# A minibinder against superoxide reductase

The binder covers a patch of β-sheet on superoxide reductase from Eubacteriales, made up of a strand open to backbone pairing, the hydrophobic side chains beside it and the neighbouring loops.

Target sequence: MKFFKCNNDSLVVPVTKNFTSTDSLQSAEEITPNTVDAAEEKHKPVVTVSGKNVTVNVGSVAHPMTEEHSITSVILETQNGGQFKYLPHDSEPIVHFELGSSDQPIAAYAYCNLHGLWKVDID

Starting binder, 92 residues: GKYVIPVIRPDGTGTWTNKPNVKIKLVKDEDDDDVYILYIYDEDDDEETEIRILKKNILHAERDDDDEDEVDLLFIYDKDTGNKYLIQKADR

The two are predicted to dock like this:
């Protein structure tokens, strides 16, 4: 699974809710996780697996959630595919996912609008 | 080849499934300059799906280097559902 940002600061996958059929995407640039020099304890996702329930917290120290600085999306990659959710800036940096039948989690990602994409492998 | 097709819903949730052994092509309609035809060919079942897409609902497209009709990246908006589809060719 590749991740892109569009129009310089817009994330493509996951894509922000501000995209509409009238919004033109001028560029799509692939982004690589874990490449920005920033606080790992606030950006690396922390994953808790209980049966089919997968909870992703960002991170071991809660990331700020403001209009100017927030975790805008959280992604769960699984063996059969994946799930993701865009987060409002006034929410907590946590997402609860439910796995499909016969599925296994592989990795979690979080996108920070200032500090880029972050990934953790799920063993 | 292999594709990944994320769908983003209006409520800001989304999912994707891995699509091995498909071929995805985007071809301009012969009769209508505002329309493209999306061909999704399943190489396992020999089944083809055709979807008509308005040009204005194509948010981004990158063609394959070896086959101009095949897409490596295709972002589309479905106004009837509000869903966005982020079709991408996977390396494996």
């Amino acid at each position: 699974m590749k991740f892109f940002k569009c129009n310089n600061d817009s994330l493509v996958v996951p894509v922000t809710k501000n995209f509409t059929s009238t919004d033109s995407l001028q560029s799509a640039e692939e982004i690589t996780p874990n490449t920005v020099d920033a606080a790992e304890e606030k950006h690396k996702p922390v994953v808790t697996v209980s049966g089919k329930n997968v909870t992703v917290n960002v991170g071991s120290v809660a990331h700020p959630m403001t209009e100017e600085h927030s975790i805008t999306s959280v992604i769960l990659e699984t063996q059969n595919g994946g799930q993701f959710k865009y987060l409002p800036h006034d929410s907590e940096p946590i997402v609860h996912f439910e796995l499909g039948s016969s599925d296994q989690p592989i990795a979690a990602y979080a996108y920070c609008n200032l500090h880029g994409l972050w990934k953790v492998d799920i063993d | 080849g292999k594709y990944v097709i994320p769908v983003i819903r209006p409520d800001g949730t989304g999912t994707w499934t891995n699509k091995p052994n498909v071929k995805i092509k985007l071809v301009k309609d012969e009769d209508d300059d505002d329309v493209y035809i999306l061909y999704i060919y399943d190489e396992d079942d020999d089944e083809e799906t055709e979807i008509r897409i308005l040009k204005k609902n194509i948010l981004h497209a990158e063609r394959d280097d070896d086959d101009e009709d095949e897409v490596d990246l295709l972002f589309i908006y479905d106004k009837d559902t509000g869903n966005k589809y982020l079709i991408q060719k996977a390396d494996r």

At the start, binder strand 2 pairs with the target, its G12, G14 and W16 forming backbone hydrogen bonds with target Y86, F84 and G82, respectively. Binder P6 and I8, on strand 1, lie against target F84, while strands 6 to 8 reach target V13, S21 and L25.

Each candidate makes one substitution in the reference, the best design up to that point, and is compared with it. All structures and outcomes here reflect how a computational model sees the interface, and none comes from an experiment.

## The paired strand

T13Y, on binder strand 2, lowers predicted affinity. The threonine only grazes target F84 and K85, whereas the tyrosine lies against target K85, V95 and F97 and hydrogen-bonds to the backbone of H96. The pose shifts, and binder N18 gains backbone pairing with target N80. These added contacts do not explain the decline.

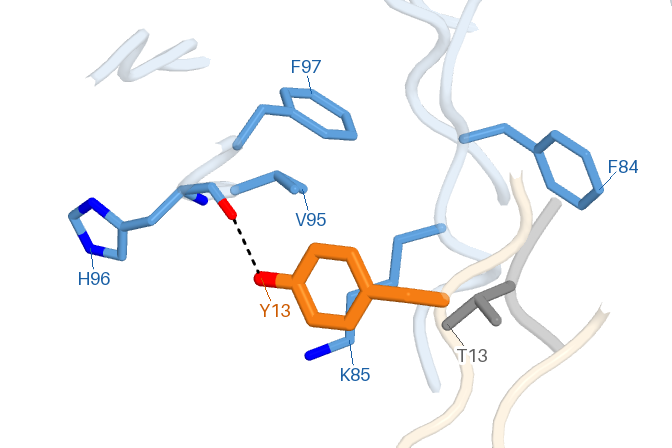
Binder T13Y with target F84, K85, V95, H96 and F97; in close-ups the old side chain is gray, the new one orange and the target's residues blue. These views use one predicted model apiece and draw its polar contacts as dashes; a bond that most other predictions lack is treated as absent in the text.

With G14L, next along the strand, the modelled interaction gets much weaker. The glycine pairs its backbone with target F84, but the leucine candidate cannot be placed on the target with confidence. Glycine has no side chain, so one plausible reading is that the strands meet too closely here to accommodate one.

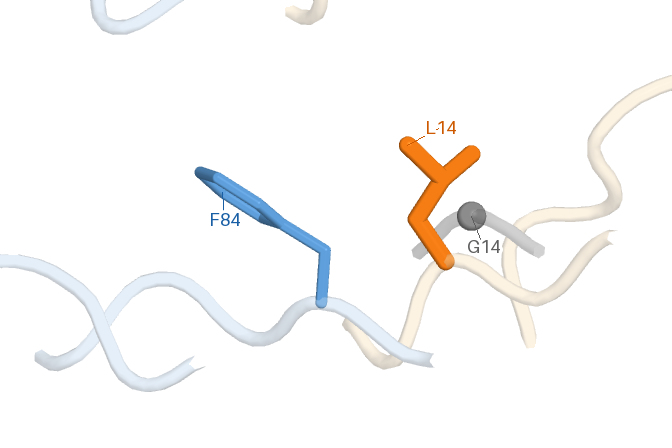
Binder G14L with target F84.

G14S also gives a much lower predicted affinity. Again a pose paired with target F84 gives way to an uncertain one. Serine is small and polar, which suggests that the difficulty goes beyond leucine's bulk or greasiness: even a short side chain may be too much.

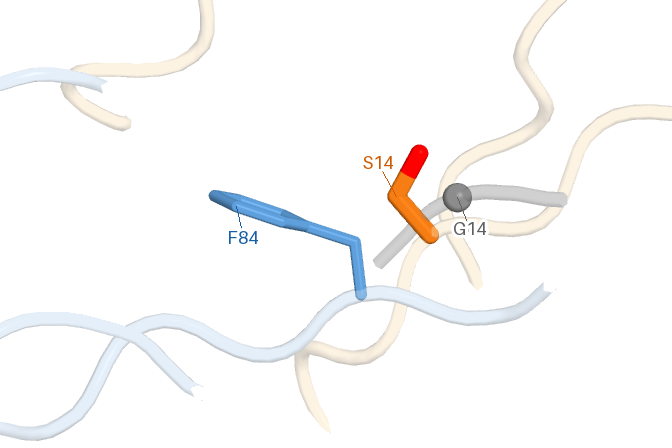
Binder G14S with target F84.

## The flanking loops

H60I, on binder strand 6, weakens the modelled interaction. The histidine rests on target L25, and the isoleucine adds target C6 and A28. In the shifted pose, binder N18 pairs with target N80, binder E62 meets target F19 and binder L73 meets target V15, but binder F75 leaves target L25. Losing that hydrophobic contact may outweigh the gains.

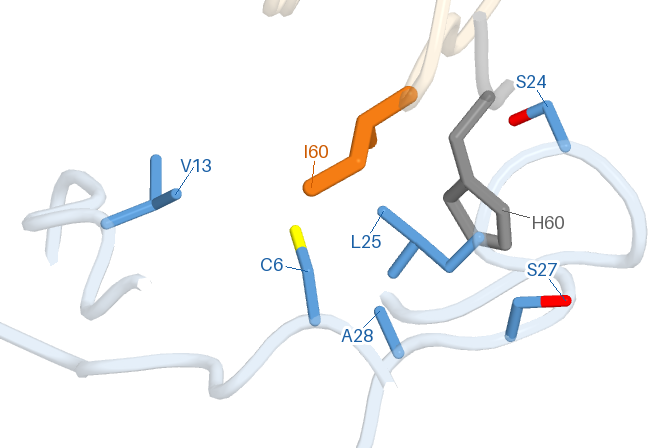
Binder H60I with target C6, V13, S24, L25, S27 and A28.

N18E, on binder strand 2, leaves predicted affinity about the same. The asparagine brushes target Q79, N80 and G81, and the glutamate sits just as lightly by target M1 and N80. The pose moves, and the backbone of binder K89 gains a hydrogen bond to target T16. A side chain this loosely engaged can probably keep a charge in water at little cost.

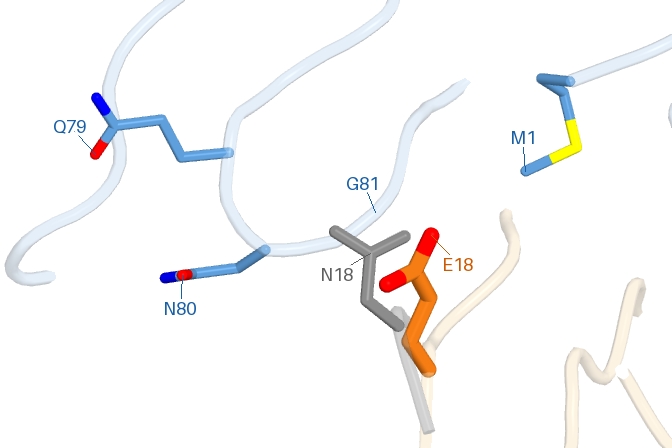
Binder N18E with target M1, Q79, N80 and G81.

For E62F, on binder strand 6, predicted affinity is lower. The glutamate has no lasting contact with the target, while the phenylalanine settles against target S27 and A28. The binder shifts, bringing its N18 onto target N80 and taking its F75 off target L25. H60I loses the same contact, so new packing on this strand may come at the expense of a more useful neighbour.

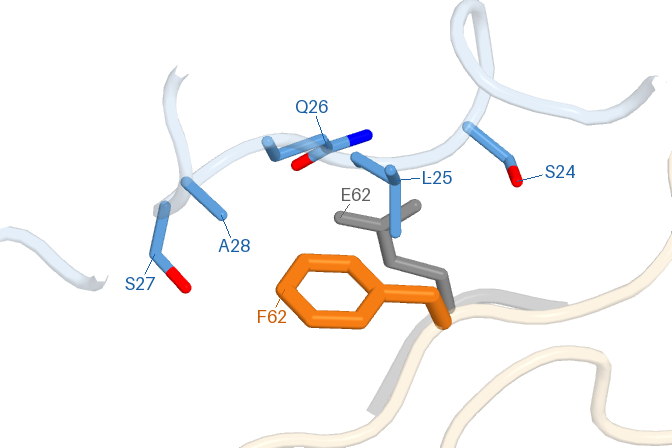
Binder E62F with target S24, L25, Q26, S27 and A28, the old binder laid onto the new pose.

K84L, on binder strand 8, makes little difference to the modelled interaction. The lysine skims target K17, F19 and T20, whereas the leucine finds hydrophobic partners in target V15 and F19. As the pose adjusts, binder V4 reaches target M1 and binder N18 hydrogen-bonds to the backbone of target Q79 and N80. The chemistry looks suitable but brings no clear benefit, and the starting design remains the reference.

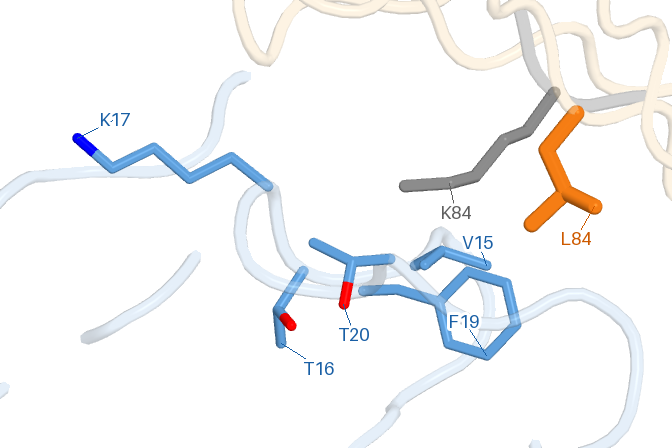
Binder K84L with target V15, T16, K17, F19 and T20.

## The hydrophobic patch and its periphery

With P6V, on binder strand 1, the modelled interaction gets stronger. The proline touches target F84, and the valine spans both F84 and target P14. The pose shifts, with the backbone of binder K89 bonding to target T16 and binder T15 easing off target Q83. Valine favors β-strands and restores the backbone NH that proline lacks, so it may improve the strand as well as the hydrophobic fit. This candidate becomes the reference.

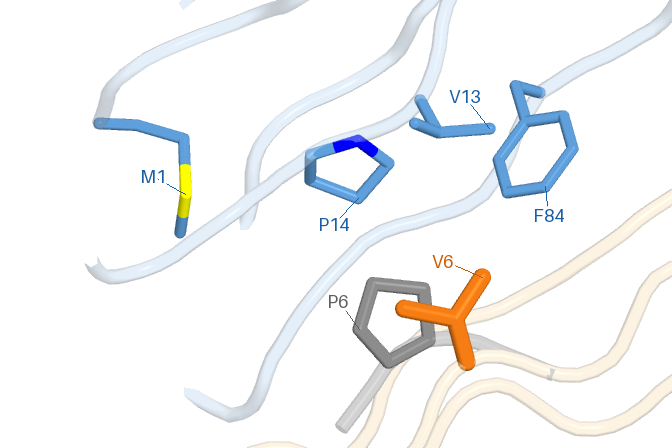
Binder P6V with target M1, V13, P14 and F84.

Predicted affinity holds roughly steady under L59F, on binder strand 6. In the reference, the leucine's backbone hydrogen-bonds to target S24. The phenylalanine loses that bond and makes only glancing contact with target T22, suggesting that neither residue contributes much here.

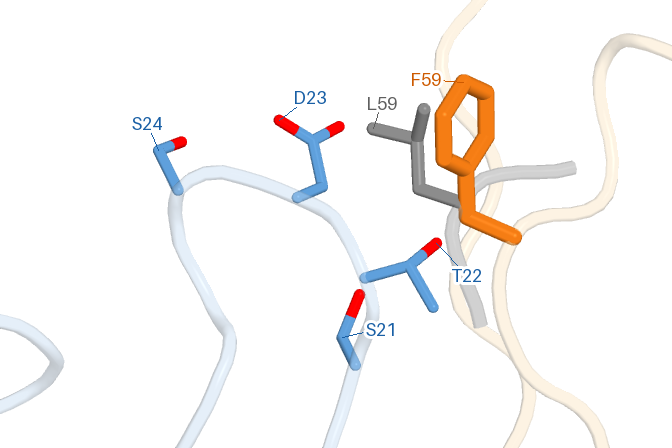
Binder L59F with target S21, T22, D23 and S24.

G14I, back on binder strand 2, makes the modelled interaction far weaker. The isoleucine preserves glycine's backbone bond to target F84 and adds packing against that residue, and binder W16 gains contact with target Q83. However, binder V6 and I8 both lose target F84, and V6 also loses target P14. Together with the leucine and serine results, this suggests that a side chain at position 14 intrudes where strand 1 needs to close over the target.

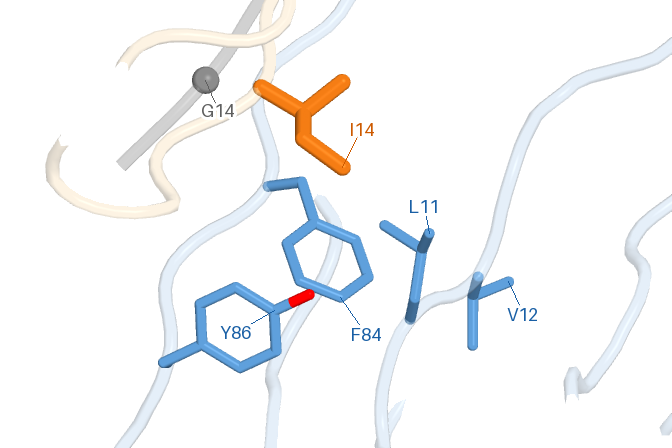
Binder G14I with target L11, V12, F84 and Y86.

K84L, now made on strand 8 of the binder carrying P6V, raises predicted affinity. In this pose neither lysine nor leucine keeps in contact with the target. The gains lie elsewhere: binder V4 meets target M1, and binder N18 rests against target N80 and hydrogen-bonds to the backbone of Q79. The effect seems indirect, perhaps working through the binder's own packing, and the earlier neutral result shows that it depends on the background. The reference now carries P6V and K84L.

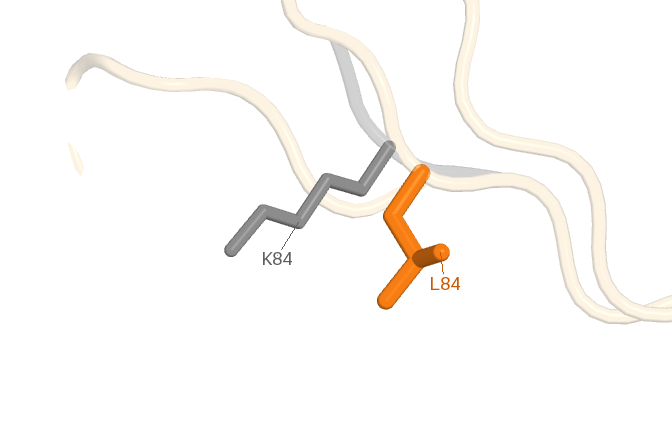
Binder K84L, with no target residue near enough to be drawn.

W16M, on binder strand 2, sharply lowers predicted affinity. The tryptophan nestles among target M1, F3, P14, I75, E77, G81, G82 and F84 and hydrogen-bonds to the backbone of G81. Methionine retains the backbone pairing with target G82 and part of the packing, but gives up target F3, I75, E77 and G81. Binder V4 also loses target M1, and new contacts from binder H60 to target S24 and binder L86 to target V13 do not compensate. A thin, flexible chain probably cannot replace the broad indole ring and its NH donor.

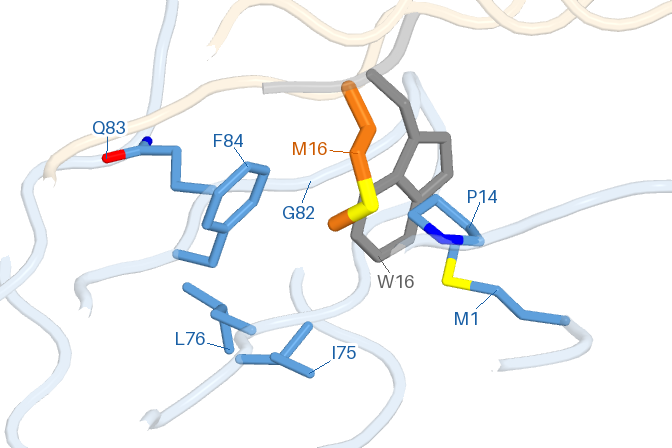
Binder W16M with target M1, P14, I75, L76, G82, Q83 and F84.

The modelled interaction gets weaker with V6Y, on binder strand 1. The tyrosine trades valine's contacts with target P14 and F84 for target V13. Binder V4 comes away from target M1 and T16, and binder W16 from target F3. The ring appears too large for a space that a compact, branched side chain fills well.

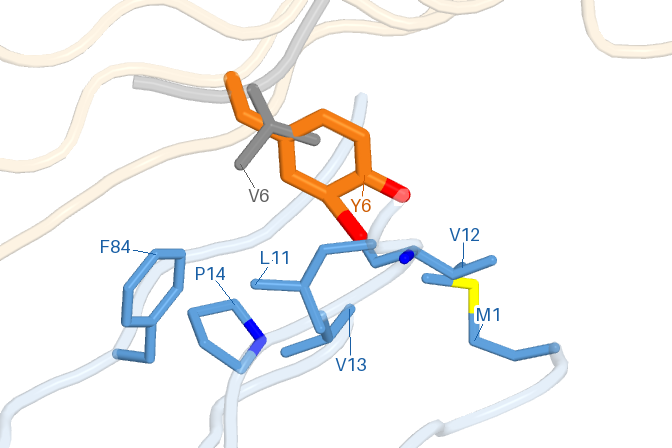
Binder V6Y with target M1, L11, V12, V13, P14 and F84.

## Along the target's Q79 to F84 stretch

N18Y, on binder strand 2, leaves the modelled interaction essentially unchanged. In this reference the asparagine hydrogen-bonds to the backbone of target Q79 and pairs with N80. The tyrosine drops those bonds and lies against target N80 and G81. As with glutamate earlier, the position seems to accept quite different chemistry.

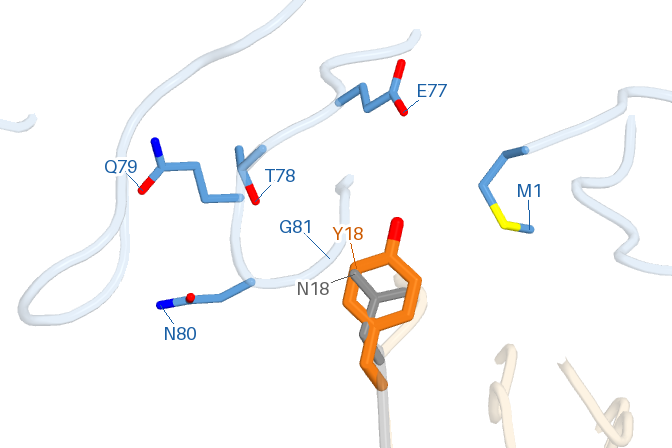
Binder N18Y with target M1, E77, T78, Q79, N80 and G81.

After T17S, on the same strand, predicted affinity is about where it was. Threonine and serine both sit at the fringe of target N80 and G81, so the methyl group that distinguishes them probably does little at the interface.

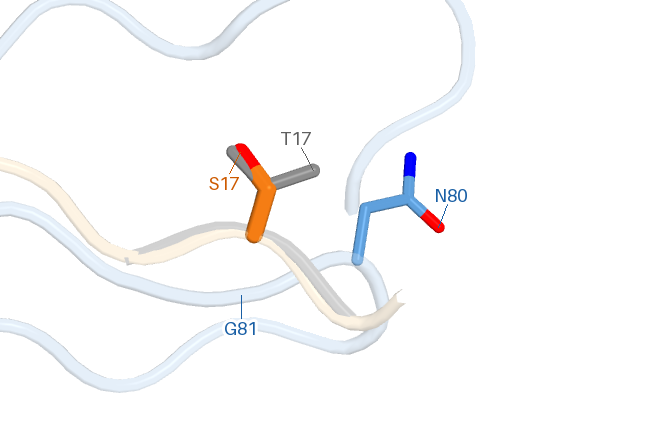
Binder T17S with target N80 and G81.

T15Y, also on strand 2, gives a weaker modelled interaction. The threonine lightly touches target G82, Q83 and F84, and the tyrosine leans more firmly on Q83. Meanwhile binder N18 loses its bond to target Q79, and binder K89 and A90 let go of target T16. Making room for the ring may disturb how the rest of the binder sits.

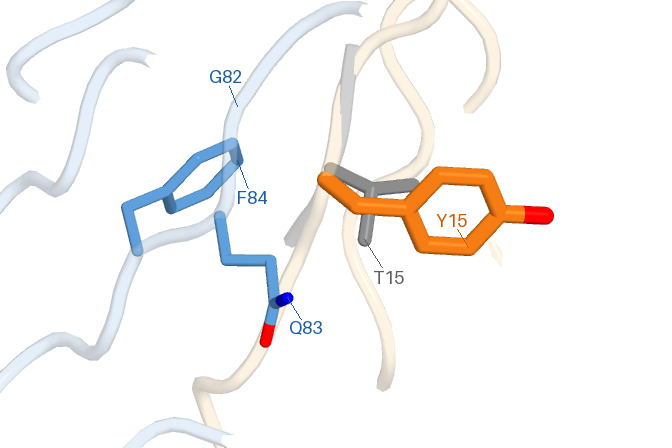
Binder T15Y with target G82, Q83 and F84.

V7M, on binder strand 1, lowers predicted affinity. Both residues have only marginal contact with target F84, yet binder V4 loses target M1 and binder N18 loses its bond to target Q79. Methionine favors β-strands less than valine does, so the cost may arise within the binder's fold.

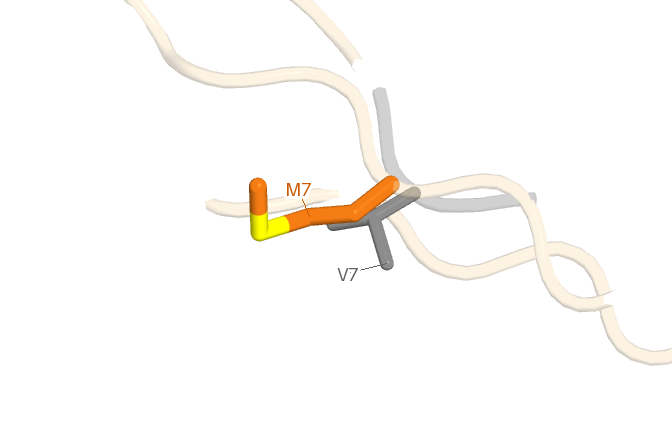
Binder V7M, with no target residue near enough to be drawn.

T15N, on binder strand 2, has no appreciable effect on predicted affinity. The asparagine firms up threonine's light contact with target Q83, as tyrosine does, but without the losses elsewhere. That contact seems to be worth little in itself, and the reference stays as it is.

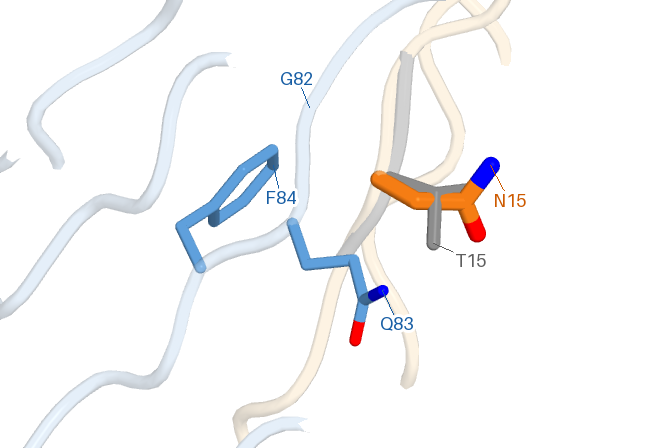
Binder T15N with target G82, Q83 and F84.

## The interface as a whole

The best design carries P6V and K84L. Its predicted affinity is much higher than that of the starting binder, and its interface is modelled with confidence.

Final binder: GKYVIVVIRPDGTGTWTNKPNVKIKLVKDEDDDDVYILYIYDEDDDEETEIRILKKNILHAERDDDDEDEVDLLFIYDKDTGNLYLIQKADR

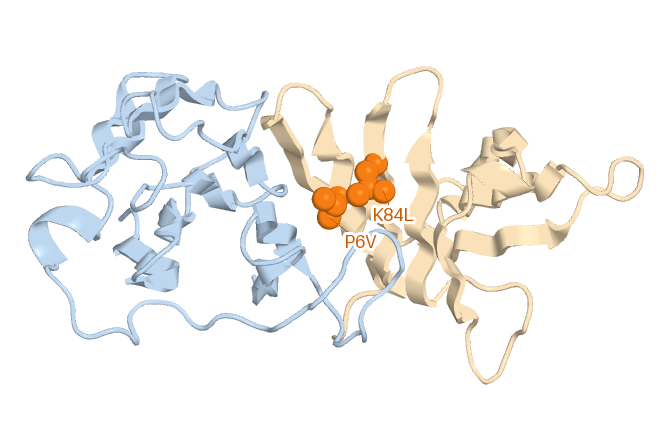
The final complex, with the target in pale blue, the binder in pale orange and the side chains that differ from the start as orange spheres.

The predictions favor a binder that extends the target's sheet and covers the hydrophobic patch beside it. Binder G12, G14, W16 and N18 pair through their backbones with target Y86, F84, G82 and N80. On that strand, the preferred residues are glycine at 14, where every replacement tried is very costly, and tryptophan at 16, with its broad ring and hydrogen bond to target G81. On strand 1, compact hydrophobic residues (V4, V6 and I8) cover target M1, P14, T16 and F84, with valine outperforming both proline and tyrosine at position 6.

At the flank, binder L73 and F75 cover target F19, and F75 also holds target L25. Binder Q88, K89 and A90 engage target P14 to T16, and binder D72 and D91 form salt bridges with target K17, though no substitution tests these positions directly. Leucine at binder position 84 helps once V6 is present, apparently indirectly, while positions 17, 18 and 59 tolerate the changes tried.

The predictions argue against a side chain at binder position 14, a slimmer one at 16, tyrosine at 6, 13 or 15, and methionine at 7. They also disfavor hydrophobic substitutions at 60 or 62 that pull binder F75 off target L25. On this surface, preserving the close fit around target F84 is expected to matter more than adding contacts at the rim.